Editing an antibody Fv against a Eubacteriales protein

The target is a predicted transcriptional regulator from Eubacteriales: MDLQTLLDSRKITKYHLSKISGVPKTTVMDICSGKSSLHKCSAKTVQQLARALDCTMEDIMELGGIPAKPVRKRFSC

The starting Fv is: VH: EVQLVQSGAEVKKPGESLKISCKGSGYNSIYNVIGWVRQMPGKGLEWMGFIHLDDGFINYAPSFQGQVTISADKSISTAYLQWSSLKASDTAMYYCARGGTGFRGKNSGSWGQGTLVTVSS VL: DIQMTQSPSSLSASVGDRVTITCRASQSVGTFLAWYQQKPGKAPKLLIYAASYLDSGVPSRFSGSGSGTDFTLTISSLQPEDFATYYCQQYLNLVDTFGQGTKVEIK

Here is the predicted structure of the unmutated complex.
Amino acid sequence: MDLQTLLDSRKITKYHLSKISGVPKTTVMDICSGKSSLHKCSAKTVQQLARALDCTMEDIMELGGIPAKPVRKRFSC
Amino acid sequence: EVQLVQSGAEVKKPGESLKISCKGSGYNSIYNVIGWVRQMPGKGLEWMGFIHLDDGFINYAPSFQGQVTISADKSISTAYLQWSSLKASDTAMYYCARGGTGFRGKNSGSWGQGTLVTVSS
Amino acid sequence: DIQMTQSPSSLSASVGDRVTITCRASQSVGTFLAWYQQKPGKAPKLLIYAASYLDSGVPSRFSGSGSGTDFTLTISSLQPEDFATYYCQQYLNLVDTFGQGTKVEIK
Repeated sequence: MDLQTLLDSRKITKYHLSKISGVPKTTVMDICSGKSSLHKCSAKTVQQLARALDCTMEDIMELGGIPAKPVRKRFSC
Repeated sequence: EVQLVQSGAEVKKPGESLKISCKGSGYNSIYNVIGWVRQMPGKGLEWMGFIHLDDGFINYAPSFQGQVTISADKSISTAYLQWSSLKASDTAMYYCARGGTGFRGKNSGSWGQGTLVTVSS
Repeated sequence: DIQMTQSPSSLSASVGDRVTITCRASQSVGTFLAWYQQKPGKAPKLLIYAASYLDSGVPSRFSGSGSGTDFTLTISSLQPEDFATYYCQQYLNLVDTFGQGTKVEIK
């Protein structure tokens, strides 16, 4: 399961997640597209996502355990 | 705990307008998704669409697009379902439900009590 | 849209019976599948989410299994309070769909 799938099942947009988490929209979009890996995100970013999605930081890191789509060079959060 | 309280039953004639409500209590969060579900007499459940209470984002199921209006007033934590011109086929029970939470993509465990809408000539 | 087909549409059973209800999706929904119980005049009650996780307070005689397109709700030993209609729901995407329901009646 990836972050985008979780958002869709919760009926949350990337813009909404950015707003409620405080994580920059571009960071959320890059994670969902596979341009950025959750494993490379700061602890702060992981914590913000976890709180917004009502889950643990460990749960967020599990999303990053799914292989990223081989599309582009990845970016750090 | 989140509780959803819906407005009372309605008896209407075809062509009349109607707005029913779903008020959330037990929370004061900017993160709330409220979905609407129709159940026609003796029939199953039908997803109609959802709204974000905080920013007003709306998504309609295709068969309900243009048939109803979903709206909200976040100052009172209330979502609305509205018809400009009711039809007899709009006779149904209407439920609101809070969107899912938790990591596993948990679906909603919180539903309103339902609003029965009866449309007859 | 993803269509959900339940079977059977209805069944008759006795207290103590094992009851199995199936749900098939027209395309894969992963594990984004919920099961609900509804009694007449009442709102649906969530039983199972993510295909196999019991909601809080749901008796352990209820279990869910499956992934992708084929899902099963099992009641291991039917109790008097379990006579109701059961619905599956996929919630993979922004537009949910429900199965048509399975009515469980007393024999």

The site combines the target's N-terminal helix, the loop from Lys11 to Thr13, the helix bearing His16 and Ile20, and a stretch from Ala52 to Leu63. Antibody residues are labelled VH or VL and numbered sequentially along each chain; residues without a chain label are the target's. All structures and binding effects here come from prediction, not from experiment. Each variant is built on the running best and compared with it.

Pairing VH p.His52Tyr with VL p.Leu94Gln is strongly disfavored by the calculation. VH His52 in CDR-H2 hydrogen-bonds to the Lys11 backbone and rests against His16, while VL Leu94 in CDR-L3 lies against Asp8 and Lys11. The variant cannot be placed reliably. Either the larger ring or the loss of a nonpolar surface could unsettle the grip on Lys11.

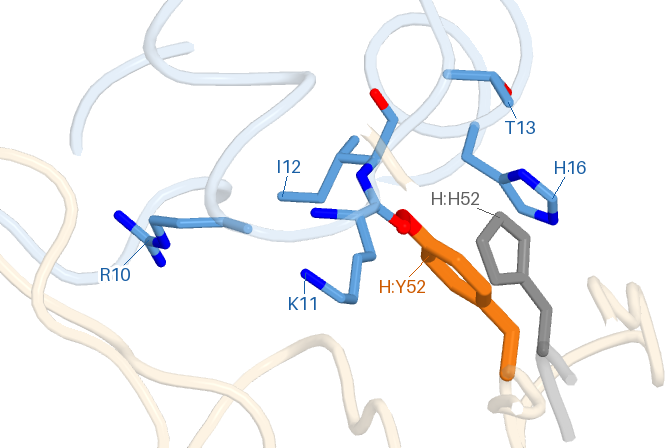
VH p.His52Tyr near Lys11 and His16, with the old side chain gray, the new one orange and target residues blue. Dashes in these pictures mark polar contacts in a single prediction; some don't hold up in repeat predictions, and the text doesn't count them.

VH p.Phe103Ile with VL p.Leu92Met leaves predicted affinity about unchanged. In CDR-H3, VH Phe103 contacts Asp59, and isoleucine adds Cys55 and Leu63. Methionine, like VL Leu92 in CDR-L3, only grazes Thr5, Asp8 and Ser9. The extra contacts bring no net gain, and the starting design stays.

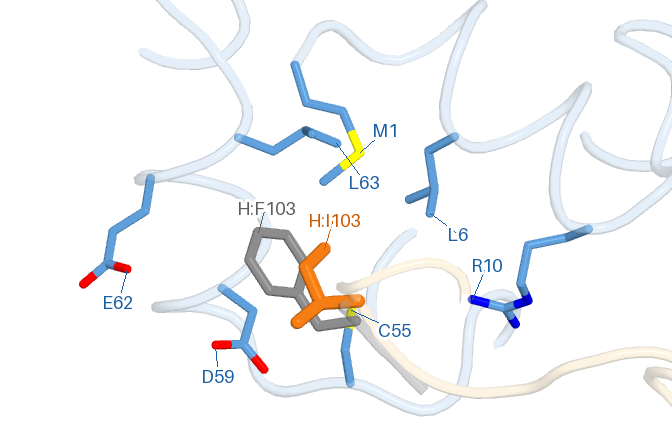
VH p.Phe103Ile with Cys55, Asp59 and Leu63.

VH p.Asp54Arg is predicted to weaken binding sharply. The CDR-H2 aspartate lies against His16 and hydrogen-bonds to it, whereas the arginine variant has no dependable pose. A long cation is plausibly a poor substitute for a short acid so near Lys19.

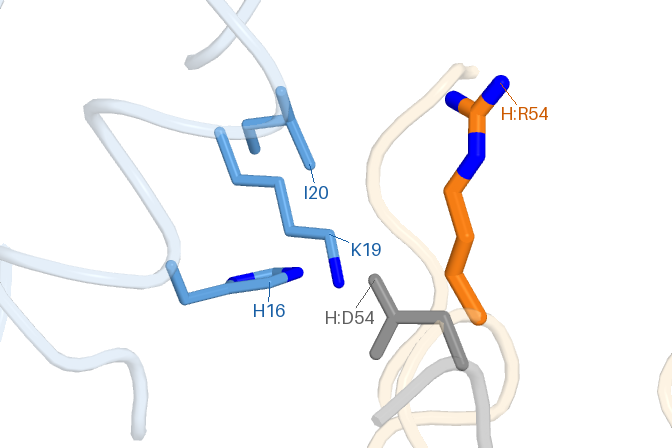
VH p.Asp54Arg with His16, Lys19 and Ile20.

Combining VH p.Phe50Met and VH p.Gly102Leu gives a much poorer predicted binder. VH Phe50 in CDR-H2 flanks Lys11, and the backbone of VH Gly102 in CDR-H3 hydrogen-bonds to Arg10. No trustworthy complex emerges. Losing the flat ring or crowding the glycine position could each be responsible.

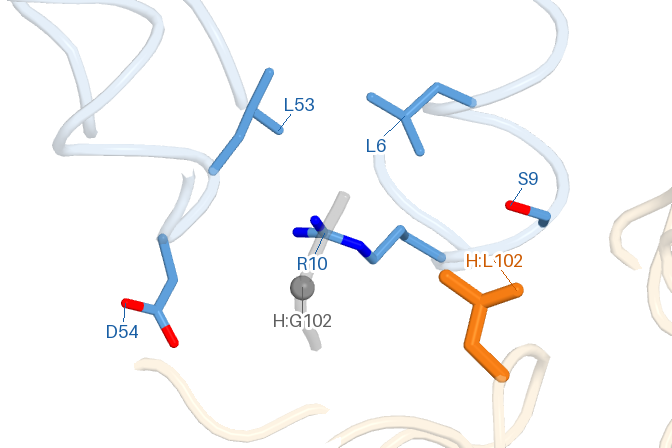
VH p.Gly102Leu overlaid on the earlier pose, near Ser9, Arg10 and Leu53.

With VH p.Asp55Asn, predicted affinity decreases steeply. This CDR-H2 aspartate only brushes His16 and Lys19, so its contacts hardly explain why the pose becomes uncertain. Since asparagine keeps the size and removes the charge, I suspect longer-range attraction to this basic patch matters.

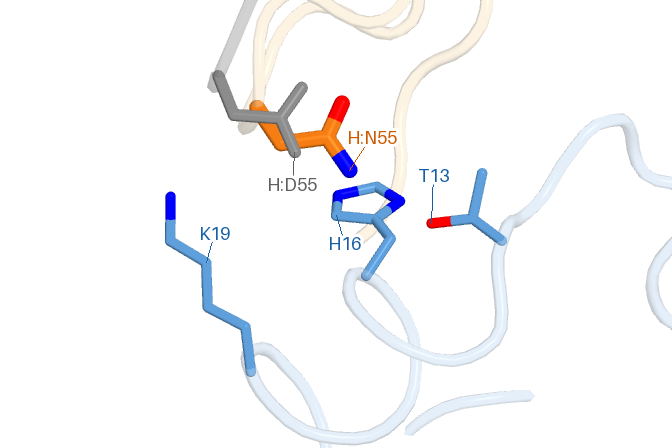
VH p.Asp55Asn overlaid on the earlier pose, near His16 and Lys19.

VL p.Leu92Tyr makes little difference to predicted binding. The ring settles against Thr5, where leucine made only glancing contact. There seems to be room for bulk here but no reward, and the edit is not kept.

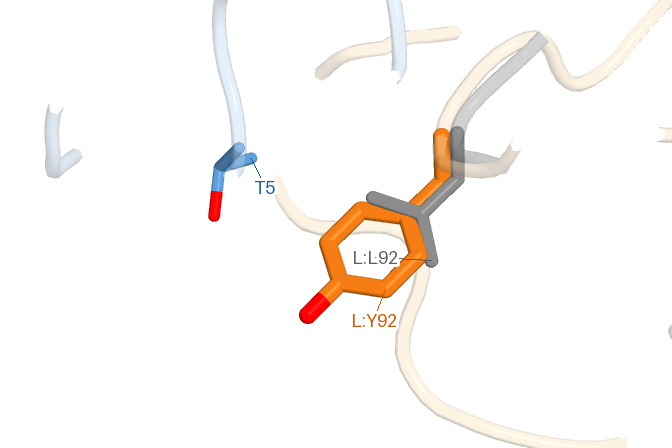
VL p.Leu92Tyr beside Thr5.

VH p.Gly102Arg together with VL p.Phe32Trp is predicted to diminish binding. The arginine retains the backbone hydrogen bond to Arg10, and VH Thr101 adds another. In CDR-L1, tryptophan keeps the phenylalanine's contacts with Met1, Thr5 and Ser9 and also reaches Leu6. These gains do not explain the decline; crowding, or a positive charge beside Arg10, might.

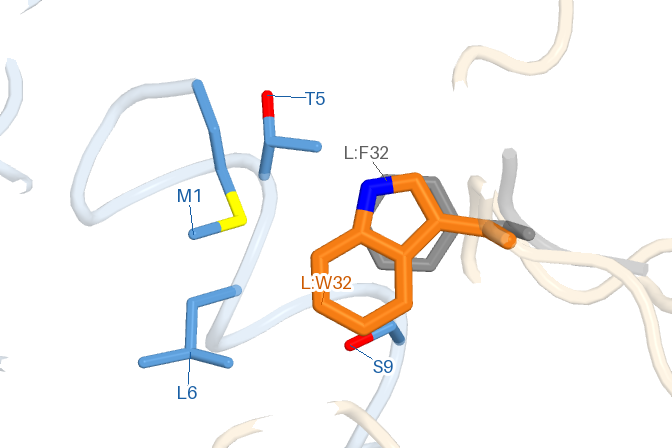
VL p.Phe32Trp with Met1, Thr5, Leu6 and Ser9.

VH p.Gly102Arg with VL p.Asp96Trp is a far poorer predicted binder. VL Asp96 in CDR-L3 forms a salt bridge with Lys11, which tryptophan cannot make, and the variant has no reliable placement. The same arginine allowed a pose in the previous variant, so suspicion falls on the lost bridge, although that edit is not tested alone.

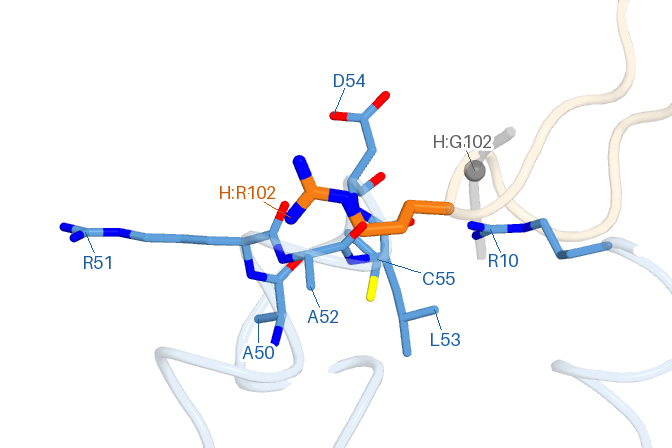
VH p.Gly102Arg overlaid on the earlier pose, near Arg10, Leu53 and Asp54.

The calculation heavily disfavors VH p.Asp54Ser. The pose that held the aspartate against His16 is no longer predicted with confidence. Small, neutral serine fares as badly as arginine, which suggests that the missing carboxylate is the common problem.

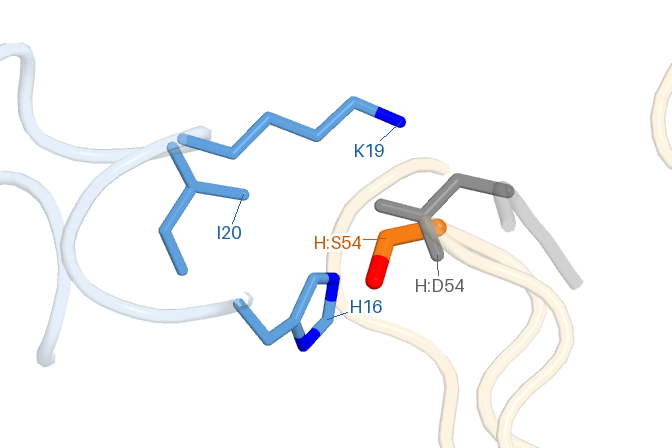
VH p.Asp54Ser overlaid on the earlier pose, near His16 and Lys19.

VL p.Leu92Val is predicted to strengthen binding and becomes the running best. Valine skims Thr5, Asp8 and Ser9 just as leucine does, so contacts offer no explanation. Given that methionine and tyrosine brought no gain, a short, beta-branched residue may simply suit the shape of CDR-L3.

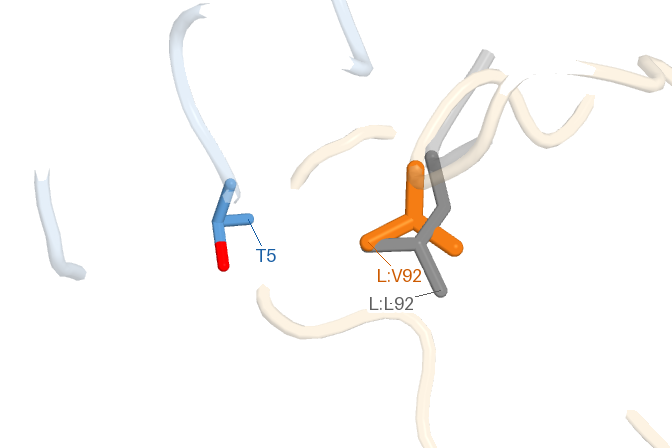
VL p.Leu92Val beside Thr5.

VH p.Ile30Lys with VH p.His52Asn leaves predicted binding roughly level. In CDR-H1, VH Ile30 contacts Ile20, while lysine instead meets Ala52 and hydrogen-bonds to the Arg51 backbone. Asparagine preserves the bond to the Lys11 backbone but gives up the histidine's contact with His16. Gains and losses appear to cancel, and neither edit is carried forward from this variant.

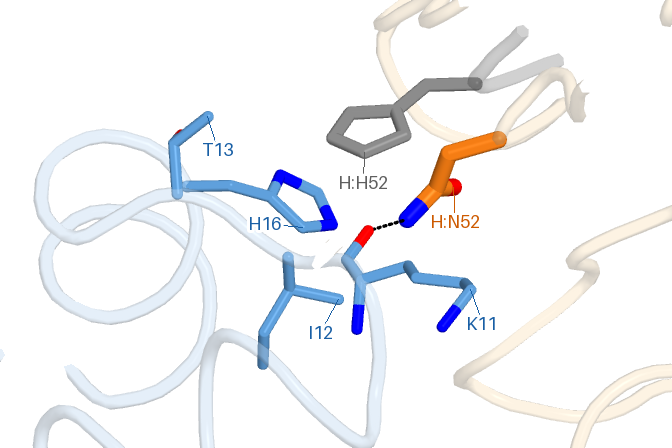
VH p.His52Asn with Lys11, Thr13 and His16.

VH p.Tyr31Phe is essentially neutral in the calculation. In the running best, this CDR-H1 tyrosine hydrogen-bonds to Arg10 and lies against Arg10, Ile12, His16 and Ile20. Phenylalanine keeps only Ile12 and His16, so the hydroxyl looks dispensable. The running best is unchanged.

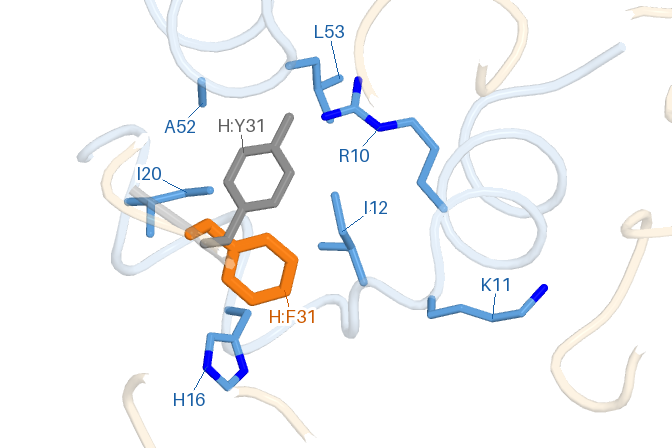
VH p.Tyr31Phe with Arg10, Ile12, His16 and Ile20.

Predicted affinity decreases with VL p.Phe32Lys. The lysine keeps Thr5 and forms a salt bridge with Asp8, but loses Met1 and Ser9, and the pose moves. VH Asp55 gains a bridge to Lys19, while VH Val33, VH Asp54 and VH Phe57 lose their packing against Lys11, His16 and Thr13, respectively. The new ion pairs apparently do not repay that disruption.

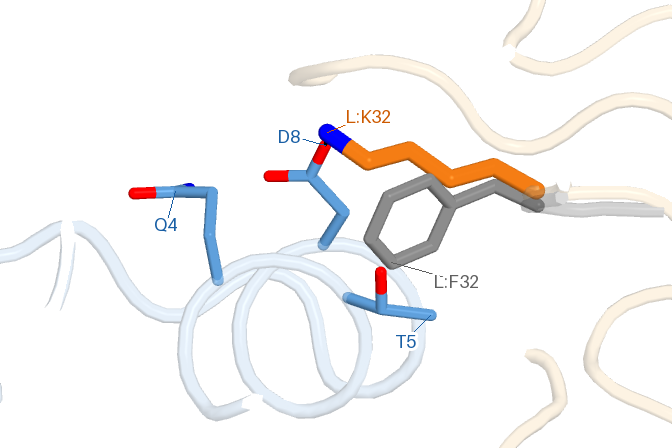
VL p.Phe32Lys with Thr5 and Asp8, the old binder overlaid on the new pose.

VH p.Tyr31Ile with VH p.His52Asn is favored by the calculation, and both edits enter the running best. Isoleucine makes no persistent contact in place of the tyrosine's many, and asparagine again holds the Lys11 backbone. VH Phe57 gains Lys11, and VL Tyr91 trades packing on Ser9 for a backbone hydrogen bond to it. His16 now meets VH Asp55 instead of VH Asp54, so that particular hydrogen bond is not indispensable. Smaller side chains may let the loops seat better, but neither edit can be credited alone.

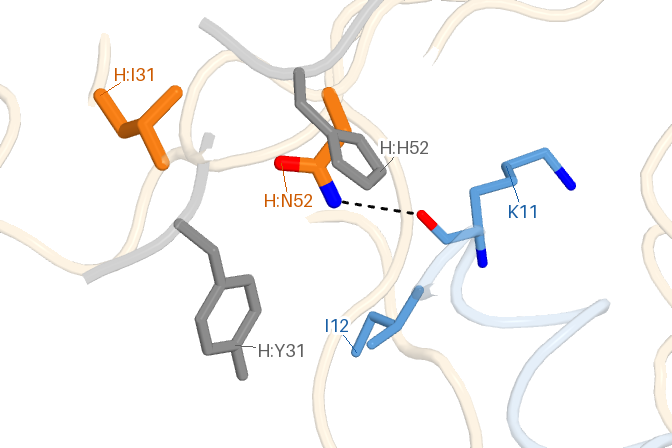
VH p.Tyr31Ile and VH p.His52Asn with Lys11 and Ile12, the old binder overlaid on the new pose.

VL p.Gly30Ser with VL p.Phe32Leu is predicted to boost binding, and the pair is carried forward. In CDR-L1, serine lightly touches Met1, where glycine had no lasting contact. Leucine keeps the phenylalanine's contact with Met1 and drops Ser9. Considering the tryptophan and lysine variants, a modest nonpolar side chain may fit best here, though the serine could also account for the gain.

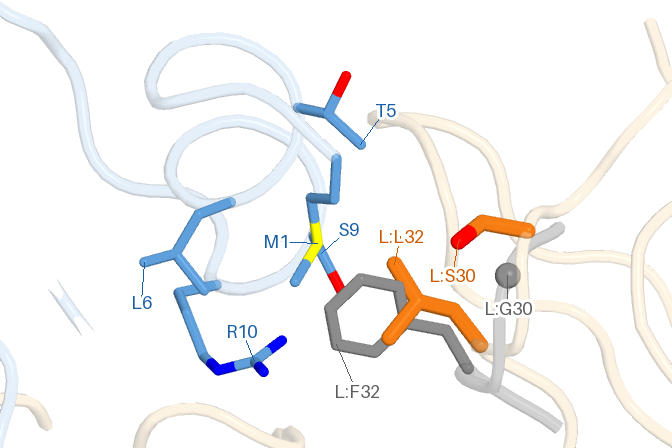
VL p.Phe32Leu and VL p.Gly30Ser with Met1, Thr5 and Ser9.

VH p.Ile30Tyr with VH p.Val33Lys is predicted to weaken binding greatly. In the running best these CDR-H1 residues sit against Ala52 and Lys11, respectively, and the variant yields no credible pose. A lysine beside Lys11 could be repulsive, but the bulky tyrosine may also contribute.

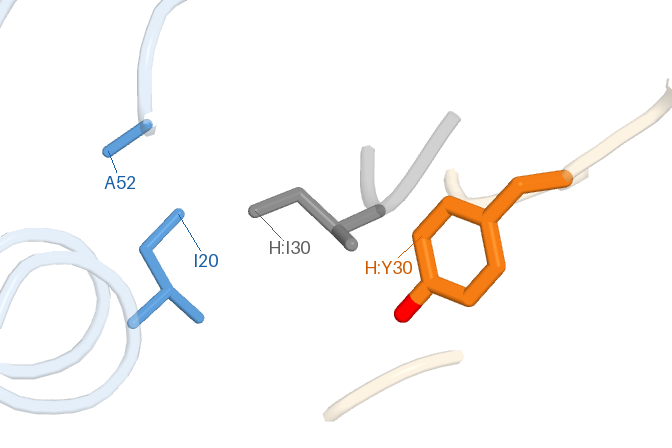
VH p.Ile30Tyr overlaid on the earlier pose, near Ile20 and Ala52.

The overall best carries VH p.Tyr31Ile, VH p.His52Asn, VL p.Gly30Ser, VL p.Phe32Leu and VL p.Leu92Val. It is a far better predicted binder than the start, with a confidently modelled interface: VH: EVQLVQSGAEVKKPGESLKISCKGSGYNSIINVIGWVRQMPGKGLEWMGFINLDDGFINYAPSFQGQVTISADKSISTAYLQWSSLKASDTAMYYCARGGTGFRGKNSGSWGQGTLVTVSS VL: DIQMTQSPSSLSASVGDRVTITCRASQSVSTLLAWYQQKPGKAPKLLIYAASYLDSGVPSRFSGSGSGTDFTLTISSLQPEDFATYYCQQYVNLVDTFGQGTKVEIK

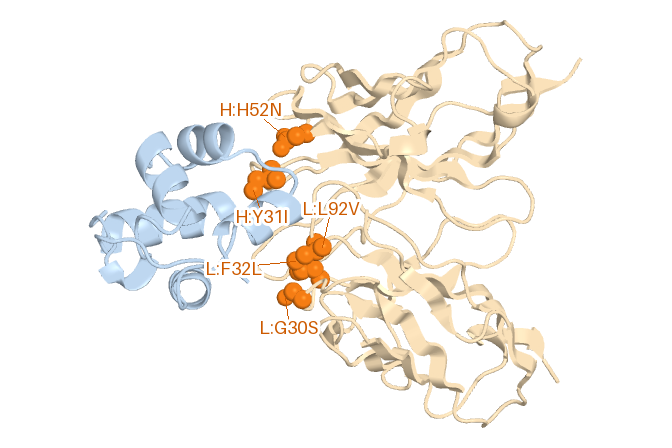
The final complex, with the target pale blue, the binder pale orange and side chains that differ from the start as orange spheres.

Above all, the predictions favor a binder that surrounds Lys11. VH Val33, VH Phe50, VH Phe57 and VL Leu94 provide nonpolar walls, VL Asp96 supplies the countercharge, and VH Asn52 and the VL Asn93 backbone make hydrogen bonds. Alongside, the backbones of VH Gly102 and VH Phe103 hold Arg10, and that of VL Tyr91 holds Ser9. Near His16 and Lys19, the calculation prefers acids at both VH 54 and VH 55.

Around this core, the predictions favor modest nonpolar side chains: VH Ile30 on Ala52, VH Ile31 on Ile12 in the final model, VL Leu32 on Met1, and valine at VL 92. A hydrophobic residue at VH 103 covers the patch around Cys55 and Leu63. They argue against removing the acids, adding bulk or positive charge around Arg10 and Lys11, and assuming that more contacts mean tighter predicted binding.